Student: How does an antibody grip a surface where aromatic and aliphatic side chains lie among acids and arginines? That is the problem posed by the Halobacterial output domain-containing protein from Montyvirus.

The target sequence is: MNYTVTYYPPADADGQPFESRPVPTLDDALDIVMDDCERESVGITGIEREVDPETRNVHWGVVCDDGASYVIVKL

The starting antibody Fv is: VH: EVQLVQSGAEVKKPGESLKISCKGSGYDFTSESIGWVRQMPGKGLEWMGDIFPYDDKITYSEKFKVQVTISADKSISTAYLQWSSLKASDTAMYYCARLTYINLRSGIEFFDYWGQGTLVTVSS VL: DIVMTQTPLSLSVTPGQPASISCRSSQSLVNSNGNTDLHWYLQKPGQSPQLLIYKVSDRFSGVPDRFSGSGSGTDFTLKISRVEAEDVGVYYCSQRLQLPSTFGQGTKVEIK

In silico complex, binder last:
């Protein structure tokens, strides 16, 4: 059972999403997000669990105070 | 102590097939991508493609994507580069290298450890 | 494709003297977070390439501090403050901001 984390830059910024290596648990995926934000001194403002209506995959959206976000997908 | 150990030199004739290997050790092989880089005799470095062994996601250079097949067997920590029909112009040194990144927000990837190279000679 | 252009292509240096290698990209290598996707590799005679510097100026593990990188945007420089015999080889700059990943044509450094 694996999770991936994808970083999305702020919507109005130049840049490309960047996807993590797979990790075995949701806690591991959240650790990736928290370590990434801590390194850049960015706060997390919200985390929501969602089901993608097209793919039916469960994912978690993480919103940051700099306008960036992460998406954690269960594979 | 990360190591990438490649298969030995090959001497082949045009039209023959070939599969060369790159075995990774000293790290979780599935956690980092493996890239392949060609160096033609007396020339510089050319990126051919890379594979992420965990899910077999492959990215090819457009120049090479119909010429070679990249694959991996994560059960033996090994990546492969293969040709179905070699040409004399395939004569080169082929390196594998581990593609890694600093962190997600940086978006910076680079090749930190390289294999010793596999010399492929194709001549009639 | 992002073209990486190195100058000079060949450099002969007296031992103990400084050396400087330039790399220019056909477009900016700065990403959205202000990080610059520019790396330097050394290929010593008969050896595989090895990483020297990543992200313009960060030295890889075990790389002596006589190696330094600088630059921004499209213009970059690798400097060797005092060239030693083991520094002989071909130096390549590289980018992966956009695929395909590309390398400069190389700068051969020799001792004279």
């Amino acid at each position: 059972m694996n999770y991936t984390v994808t970083y999305y830059p702020p919507a109005d910024a130049d840049g490309q999403p960047f996807e993590s290596r797979p990790v075995p648990t949701l806690d591991d995926a959240l650790d990736i997000v928290m370590d990434d934000c801590e390194r850049e001194s960015v706060g997390i403002t919200g985390i929501e669990r969602e089901v993608d209506p097209e793919t039916r995959n469960v994912h978690w959206g993480v919103v940051c105070d700099d306008g960036a976000s992460y998406v954690i997908v269960k594979l | 102590e990360v190591q990438l150990v490649q298969s030995g030199a090959e001497v082949k004739k045009p039209g023959e097939s070939l599969k060369i290997s790159c075995k990774g050790s000293g790290y979780d092989f599935t956690s980092e991508s493996i890239g392949w880089v060609r160096q033609m005799p007396g020339k510089g470095l050319e990126w051919m493609g890379d594979i992420f062994p965990y899910d077999d996601k492959i990215t090819y250079s457009e120049k090479f994507k119909v010429q070679v097949t990249i694959s991996a067997d994560k059960s033996i920590s090994t990546a492969y580069l293969q040709w179905s029909s070699l040409k004399a112009s395939d004569t080169a040194m082929y390196y594998c290298a581990r593609l890694t990144y600093i962190n997600l927000r940086s978006g910076i990837e680079f090749f930190d450890y390289w294999g010793q190279g596999t010399l492929v000679t194709v001549s009639s | 494709d992002i073209v990486m252009t190195q100058t000079p292509l060949s450099l002969s240096v007296t031992p103990g003297q400084p050396a400087s290698i330039s790399c220019r990209s056909s477009q900016s290598l700065v990403n959205s977070n202000g990080n610059t996707d520019l790396h330097w590799y050394l290929q010593k005679p008969g050896q595989s390439p090895q990483l020297l510097i990543y992200k313009v100026s960060d030295r890889f593990s075990g790389v002596p501090d006589r190696f330094s990188g600088s630059g921004s945007g499209t213009d970059f420089t690798l400097k060797i403050s005092r060239v030693e015999a083991e520094d002989v080889g071909v130096y390549y700059c590289s980018q992966r901001l956009q695929l395909p990943s590309t390398f400069g044509q190389g700068t051969k450094v020799e001792i004279k």

Tutor: It has to cover nonpolar surface without leaving buried charges unpaired. All the structures and binding effects discussed here are computed predictions rather than measurements. Residues are numbered sequentially along each chain, not by an antibody scheme, and each variant is built from and compared with the best design so far, the incumbent.

Student: What does heavy L104K, in CDR-H3, do?

Tutor: Predicted binding is reduced. The leucine nestles among target V5, Y7, F18, S20, I32 and Y70, and its backbone hydrogen-bonds to target D36. The lysine variant has no dependable modelled pose, but a charged amine would probably pay to shed its water in so nonpolar a pocket.

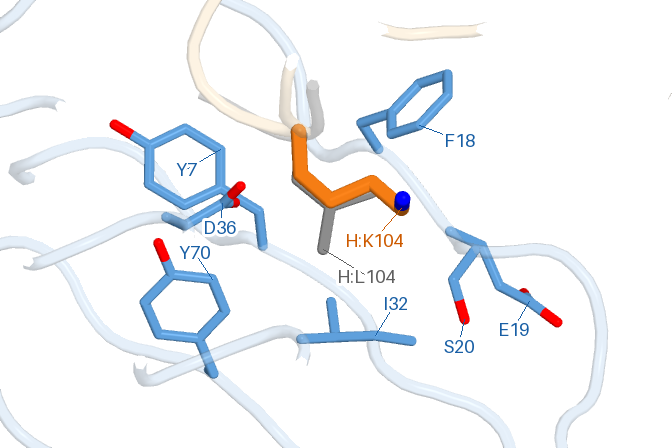
Heavy L104K is shown with target Y7, F18, I32 and Y70, with the old side chain gray, the new one orange and the target's residues blue. Dashes in these pictures mark polar contacts in a single prediction; only those that persist from model to model count as bonds in the text.

Student: What about heavy L104I with heavy R105M?

Tutor: The pair reduces predicted binding. Heavy R105 forms salt bridges with target D36 and D66, hydrogen-bonds to target Y70, and lies against target Y7, E40 and V42. Methionine lacks its charge, while isoleucine moves the leucine's branch nearer the backbone. Either could hurt, and the new contacts are uncertain.

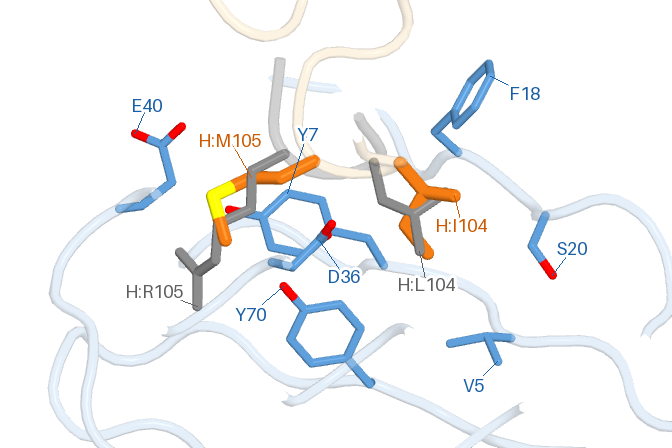
Heavy L104I and R105M appear with target Y7, F18, D36, E40 and Y70.

Student: And heavy G107W, further along that loop?

Tutor: Predicted binding is essentially unchanged. Glycine only grazes target F18, whereas tryptophan rests against it. The added contact brings no clear benefit, perhaps because fitting in the bulky ring costs as much as it earns. The incumbent keeps its glycine.

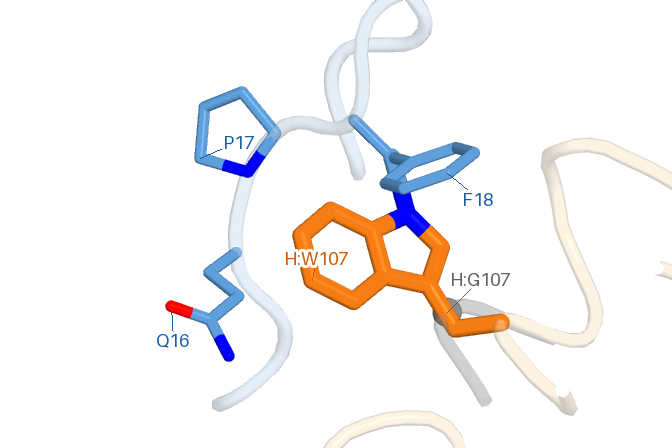
Heavy G107W is drawn beside target Q16, P17 and F18.

Student: How does heavy Y101I fare with heavy L104V?

Tutor: Here predicted binding is reduced. Heavy Y101 and L104 both lean on target F18. The changes remove an aromatic ring and shorten the side chain in the pocket, so looser packing is plausible, although the variant cannot be placed reliably.

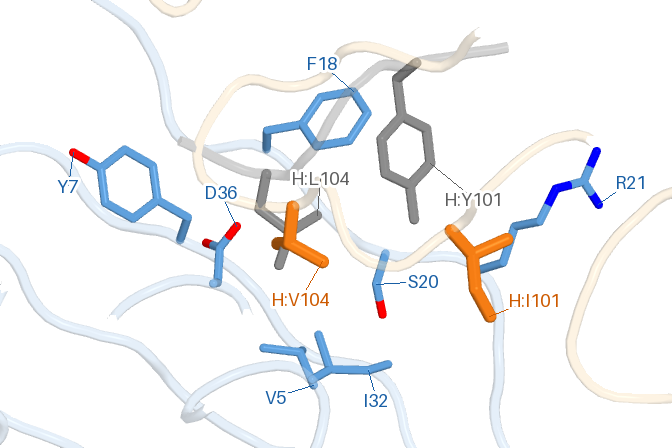
Heavy Y101I and L104V are shown with target V5, Y7, F18, S20 and R21.

Student: Suppose heavy Y101F is combined with light D58N.

Tutor: That reduces predicted binding. Phenylalanine keeps the ring that meets target F18 but drops the hydroxyl. Light D58, in CDR-L2, has no lasting contact with the target. With no trustworthy pose for the variant, the contacts do not explain the loss.

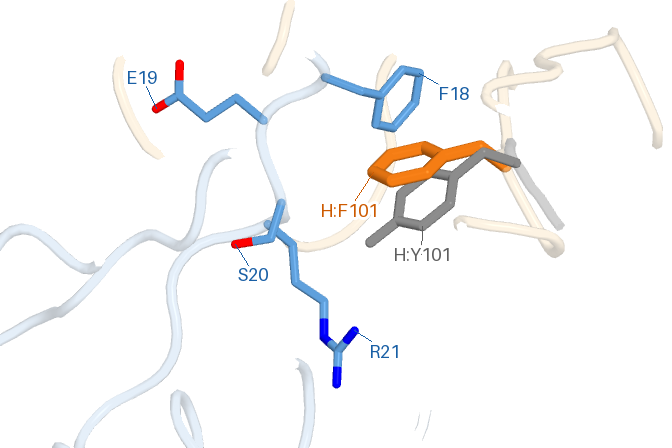
Heavy Y101F is laid onto the earlier design's pose, near target F18, E19, S20 and R21.

Student: What happens with heavy N103S?

Tutor: Predicted binding is improved, and this variant becomes the incumbent. The CDR-H3 asparagine hydrogen-bonds to target D36 and touches target R39. Serine keeps the R39 contact but loses the bond, so the contacts alone do not account for the gain. One possibility is that the bond does little more than repay the cost of taking its partners out of water.

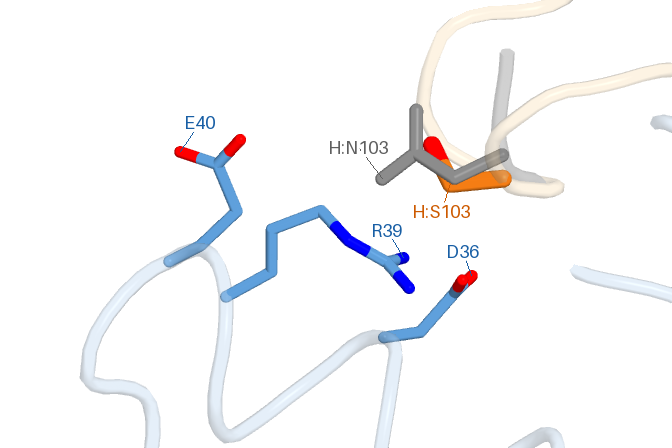
Heavy N103S appears with target D36, R39 and E40.

Student: What of heavy S33A together with heavy L104I?

Tutor: Predicted binding is greatly reduced. In the incumbent, heavy S33 of CDR-H1 hydrogen-bonds to target R21. Alanine has no hydroxyl to offer, and isoleucine reshapes the side chain in the nonpolar pocket. The pose is unresolved, and the two effects cannot be separated.

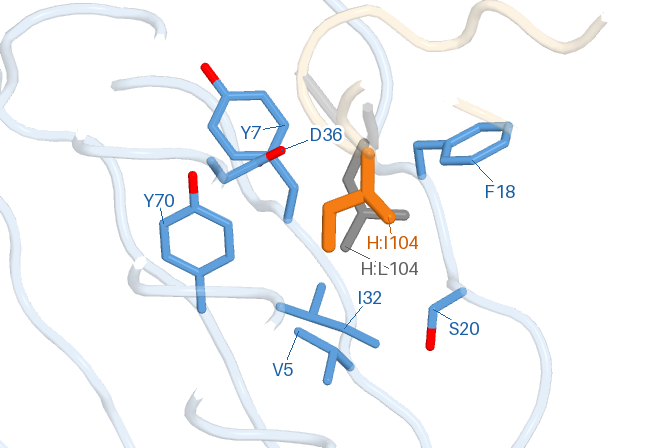
Heavy L104I is shown among target V5, Y7, F18, I32 and Y70.

Student: And if heavy L104I comes with heavy S103K?

Tutor: Again predicted binding is greatly reduced. Heavy S103 sits against target R39, so lysine could bring like charges together, though no reliable pose confirms it. Each variant carrying heavy L104I has lost ground, which suggests that the pocket cares about shape as well as greasiness, but each carries another change too.

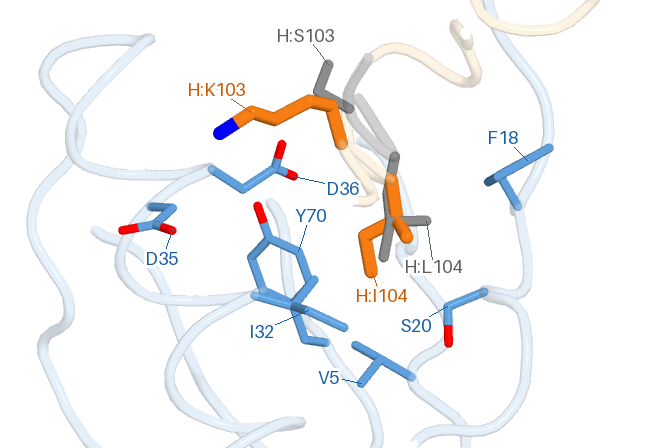
Heavy S103K and L104I are drawn with target F18, I32, D35, D36 and Y70.

Student: How about heavy Y54F with heavy R105K?

Tutor: They sharply reduce predicted binding. Heavy Y54, in CDR-H2, hydrogen-bonds to target N2 and contacts target P22, while heavy R105 pairs with target D66 and hydrogen-bonds to target Y70. The new arrangement is uncertain. Phenylalanine lacks the hydroxyl, and lysine keeps the charge without arginine's flat, multiply bonding guanidinium group, so either could forfeit a precise polar fit.

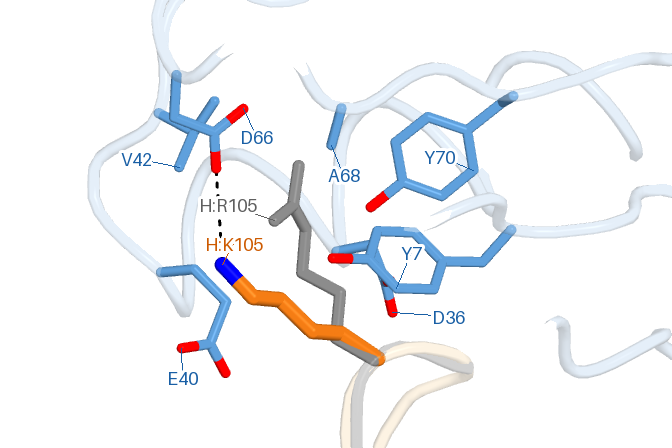
Heavy R105K appears with target Y7, D36, E40, D66 and Y70.

Student: What do heavy E32D and heavy S103N give?

Tutor: Reduced predicted binding. Heavy E32, in CDR-H1, makes a salt bridge with target R21, and the shorter aspartate may reach it less well, though the variant has no firm pose. Restoring asparagine beside target R39 also undoes the earlier gain, so aspartate need not be responsible.

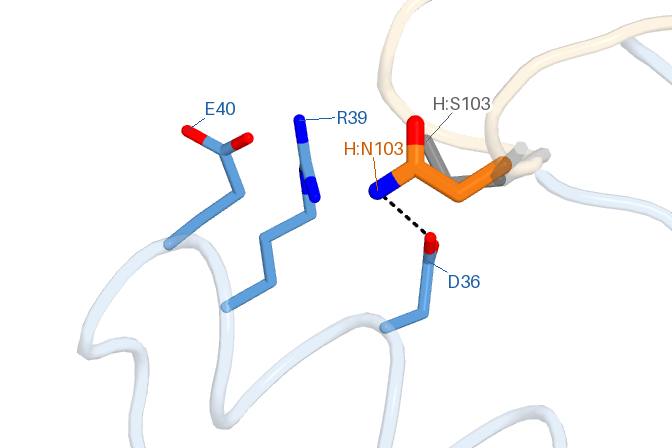
Heavy S103N is shown beside target D36, R39 and E40.

Student: And heavy S33D alone?

Tutor: Predicted binding is reduced. Serine hydrogen-bonds to target R21, and an acid might seem a natural partner for that arginine, yet no convincing pose emerges. Heavy E32 already pairs with it, so a neighbouring carboxylate may add repulsion or be costly to bury.

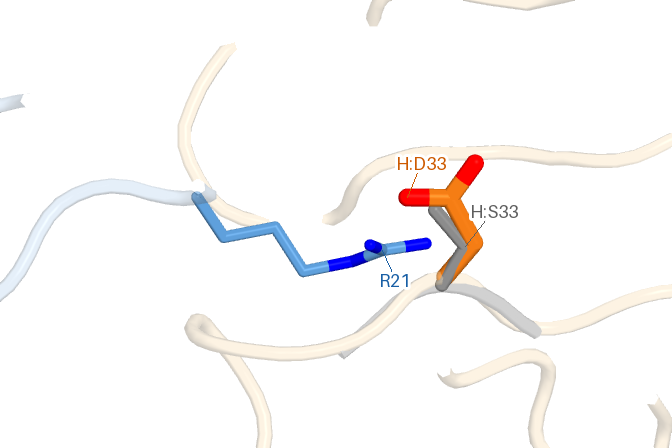
Heavy S33D is overlaid on the earlier design's pose, with target R21.

Student: What about heavy E32T plus heavy L104F?

Tutor: Predicted binding is reduced by a wide margin. Threonine cannot replace the glutamate's salt bridge to target R21, and phenylalanine may be too bulky for the leucine's place among target Y7, F18 and Y70. Both are inferences, since the variant's geometry is unsettled.

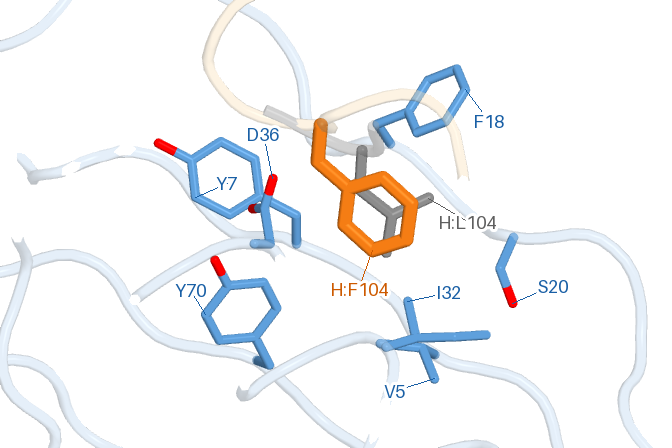
Heavy L104F is drawn among target V5, Y7, F18, I32 and Y70.

Student: How does heavy S33P do with heavy I102A?

Tutor: Predicted binding is greatly improved, and both changes pass into the new incumbent. Proline trades the serine's hydrogen bond for packing against target R21. Heavy position 102, in CDR-H3, only brushes target R39 before and after. Elsewhere, the backbone of heavy L99 gains a hydrogen bond to target R21, and heavy Y54 gives up its bond to target N2 to lie against target M1 and bond to its backbone. Proline may steady CDR-H1, or alanine may let CDR-H3 settle, but neither can be credited alone.

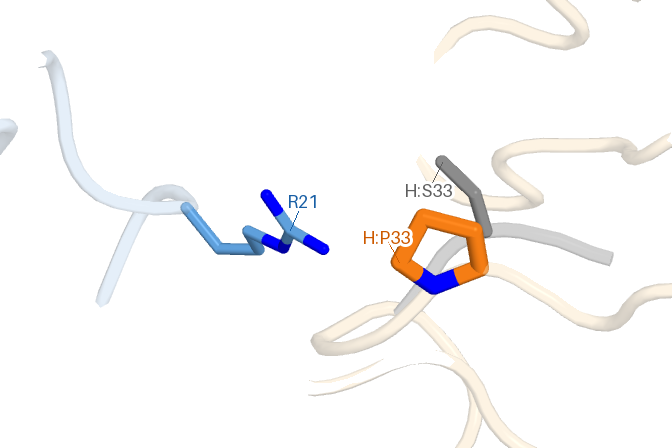
Heavy S33P appears next to target R21.

Student: What follows from heavy S103N with light S32K?

Tutor: The pair improves predicted binding and is carried forward as the incumbent. Light S32, in CDR-L1, only skims target D14, G15 and Q16, whereas lysine lies along G15 and Q16. Heavy S103 has only faint contacts by now, and asparagine regains the hydrogen bond to target D36 and the packing against target R39. Heavy L104 also regains target Y7, while heavy F52 loses its contact with target R21 and heavy Y54 its bond to target M1. Since serine was preferred at heavy 103 earlier, either the lysine supplies the gain or the altered surroundings now suit asparagine.

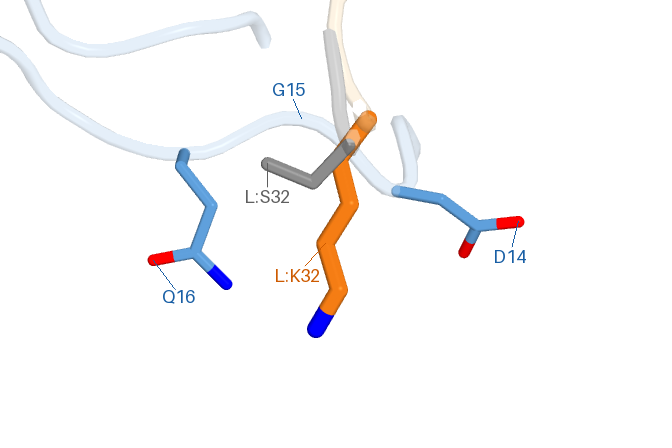
Light S32K is shown with target D14, G15 and Q16.

Student: And heavy E32K with heavy L99N?

Tutor: Predicted binding is greatly reduced. Both original residues hold target R21, heavy E32 by a salt bridge and heavy L99 through its backbone. Lysine probably turns attraction into repulsion. Asparagine could keep a backbone bond in principle but might shift the loop, and no reliable pose settles the matter.

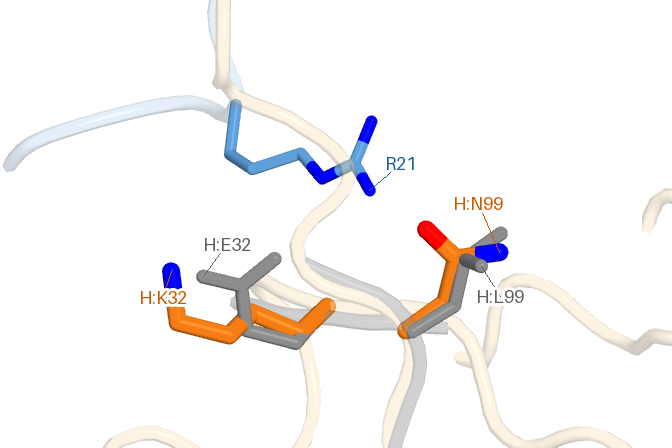
Heavy E32K and L99N are laid onto the earlier design's pose, beside target R21.

Student: Which design ranks highest overall?

Tutor: The one with heavy S33P, heavy I102A and light S32K, with heavy 103 back at asparagine. Its predicted binding is greatly improved over the start, and its interface is modelled with confidence.

Its sequence is: VH: EVQLVQSGAEVKKPGESLKISCKGSGYDFTSEPIGWVRQMPGKGLEWMGDIFPYDDKITYSEKFKVQVTISADKSISTAYLQWSSLKASDTAMYYCARLTYANLRSGIEFFDYWGQGTLVTVSS VL: DIVMTQTPLSLSVTPGQPASISCRSSQSLVNKNGNTDLHWYLQKPGQSPQLLIYKVSDRFSGVPDRFSGSGSGTDFTLKISRVEAEDVGVYYCSQRLQLPSTFGQGTKVEIK

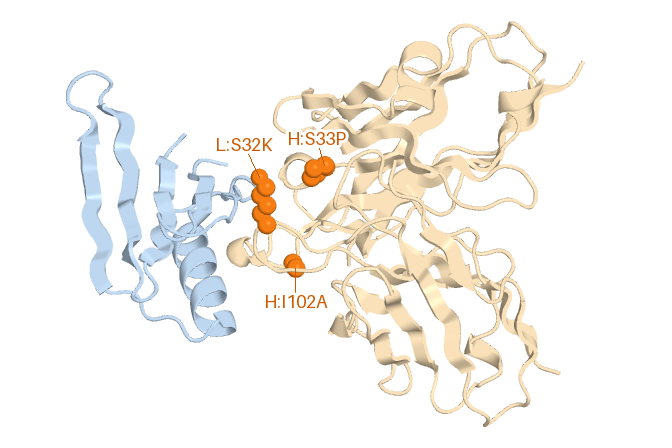
The whole final complex has the target in pale blue and the binder in pale orange, with the side chains that differ from the start as orange spheres.

Student: So what does this target want from a binder?

Tutor: The predictions favor a CDR-H3 that sets leucine at heavy 104 into the pocket lined by target V5, Y7, F18, I32 and Y70, with arginine at heavy 105 reaching target D36 and D66, and tyrosine at heavy 101 against target F18. Around target R21, they favor glutamates at heavy 32 and 109 for salt bridges, a backbone bond from heavy L99, and proline at heavy 33, accompanied by alanine at heavy 102. The rings of heavy F52 and Y54 cover target P22. Heavy 103 takes a small polar residue, serine or asparagine according to context, the latter alongside a lysine at light 32 that lies on target G15 and Q16.

They disfavor lysine at heavy 104 and aspartate at heavy 33, and find no benefit in tryptophan at heavy 107. With less certainty, because those changes come in pairs, they also argue against reshaping heavy L104, replacing heavy R105 or Y101, giving up heavy E32, or placing a positive charge beside target R21 or R39.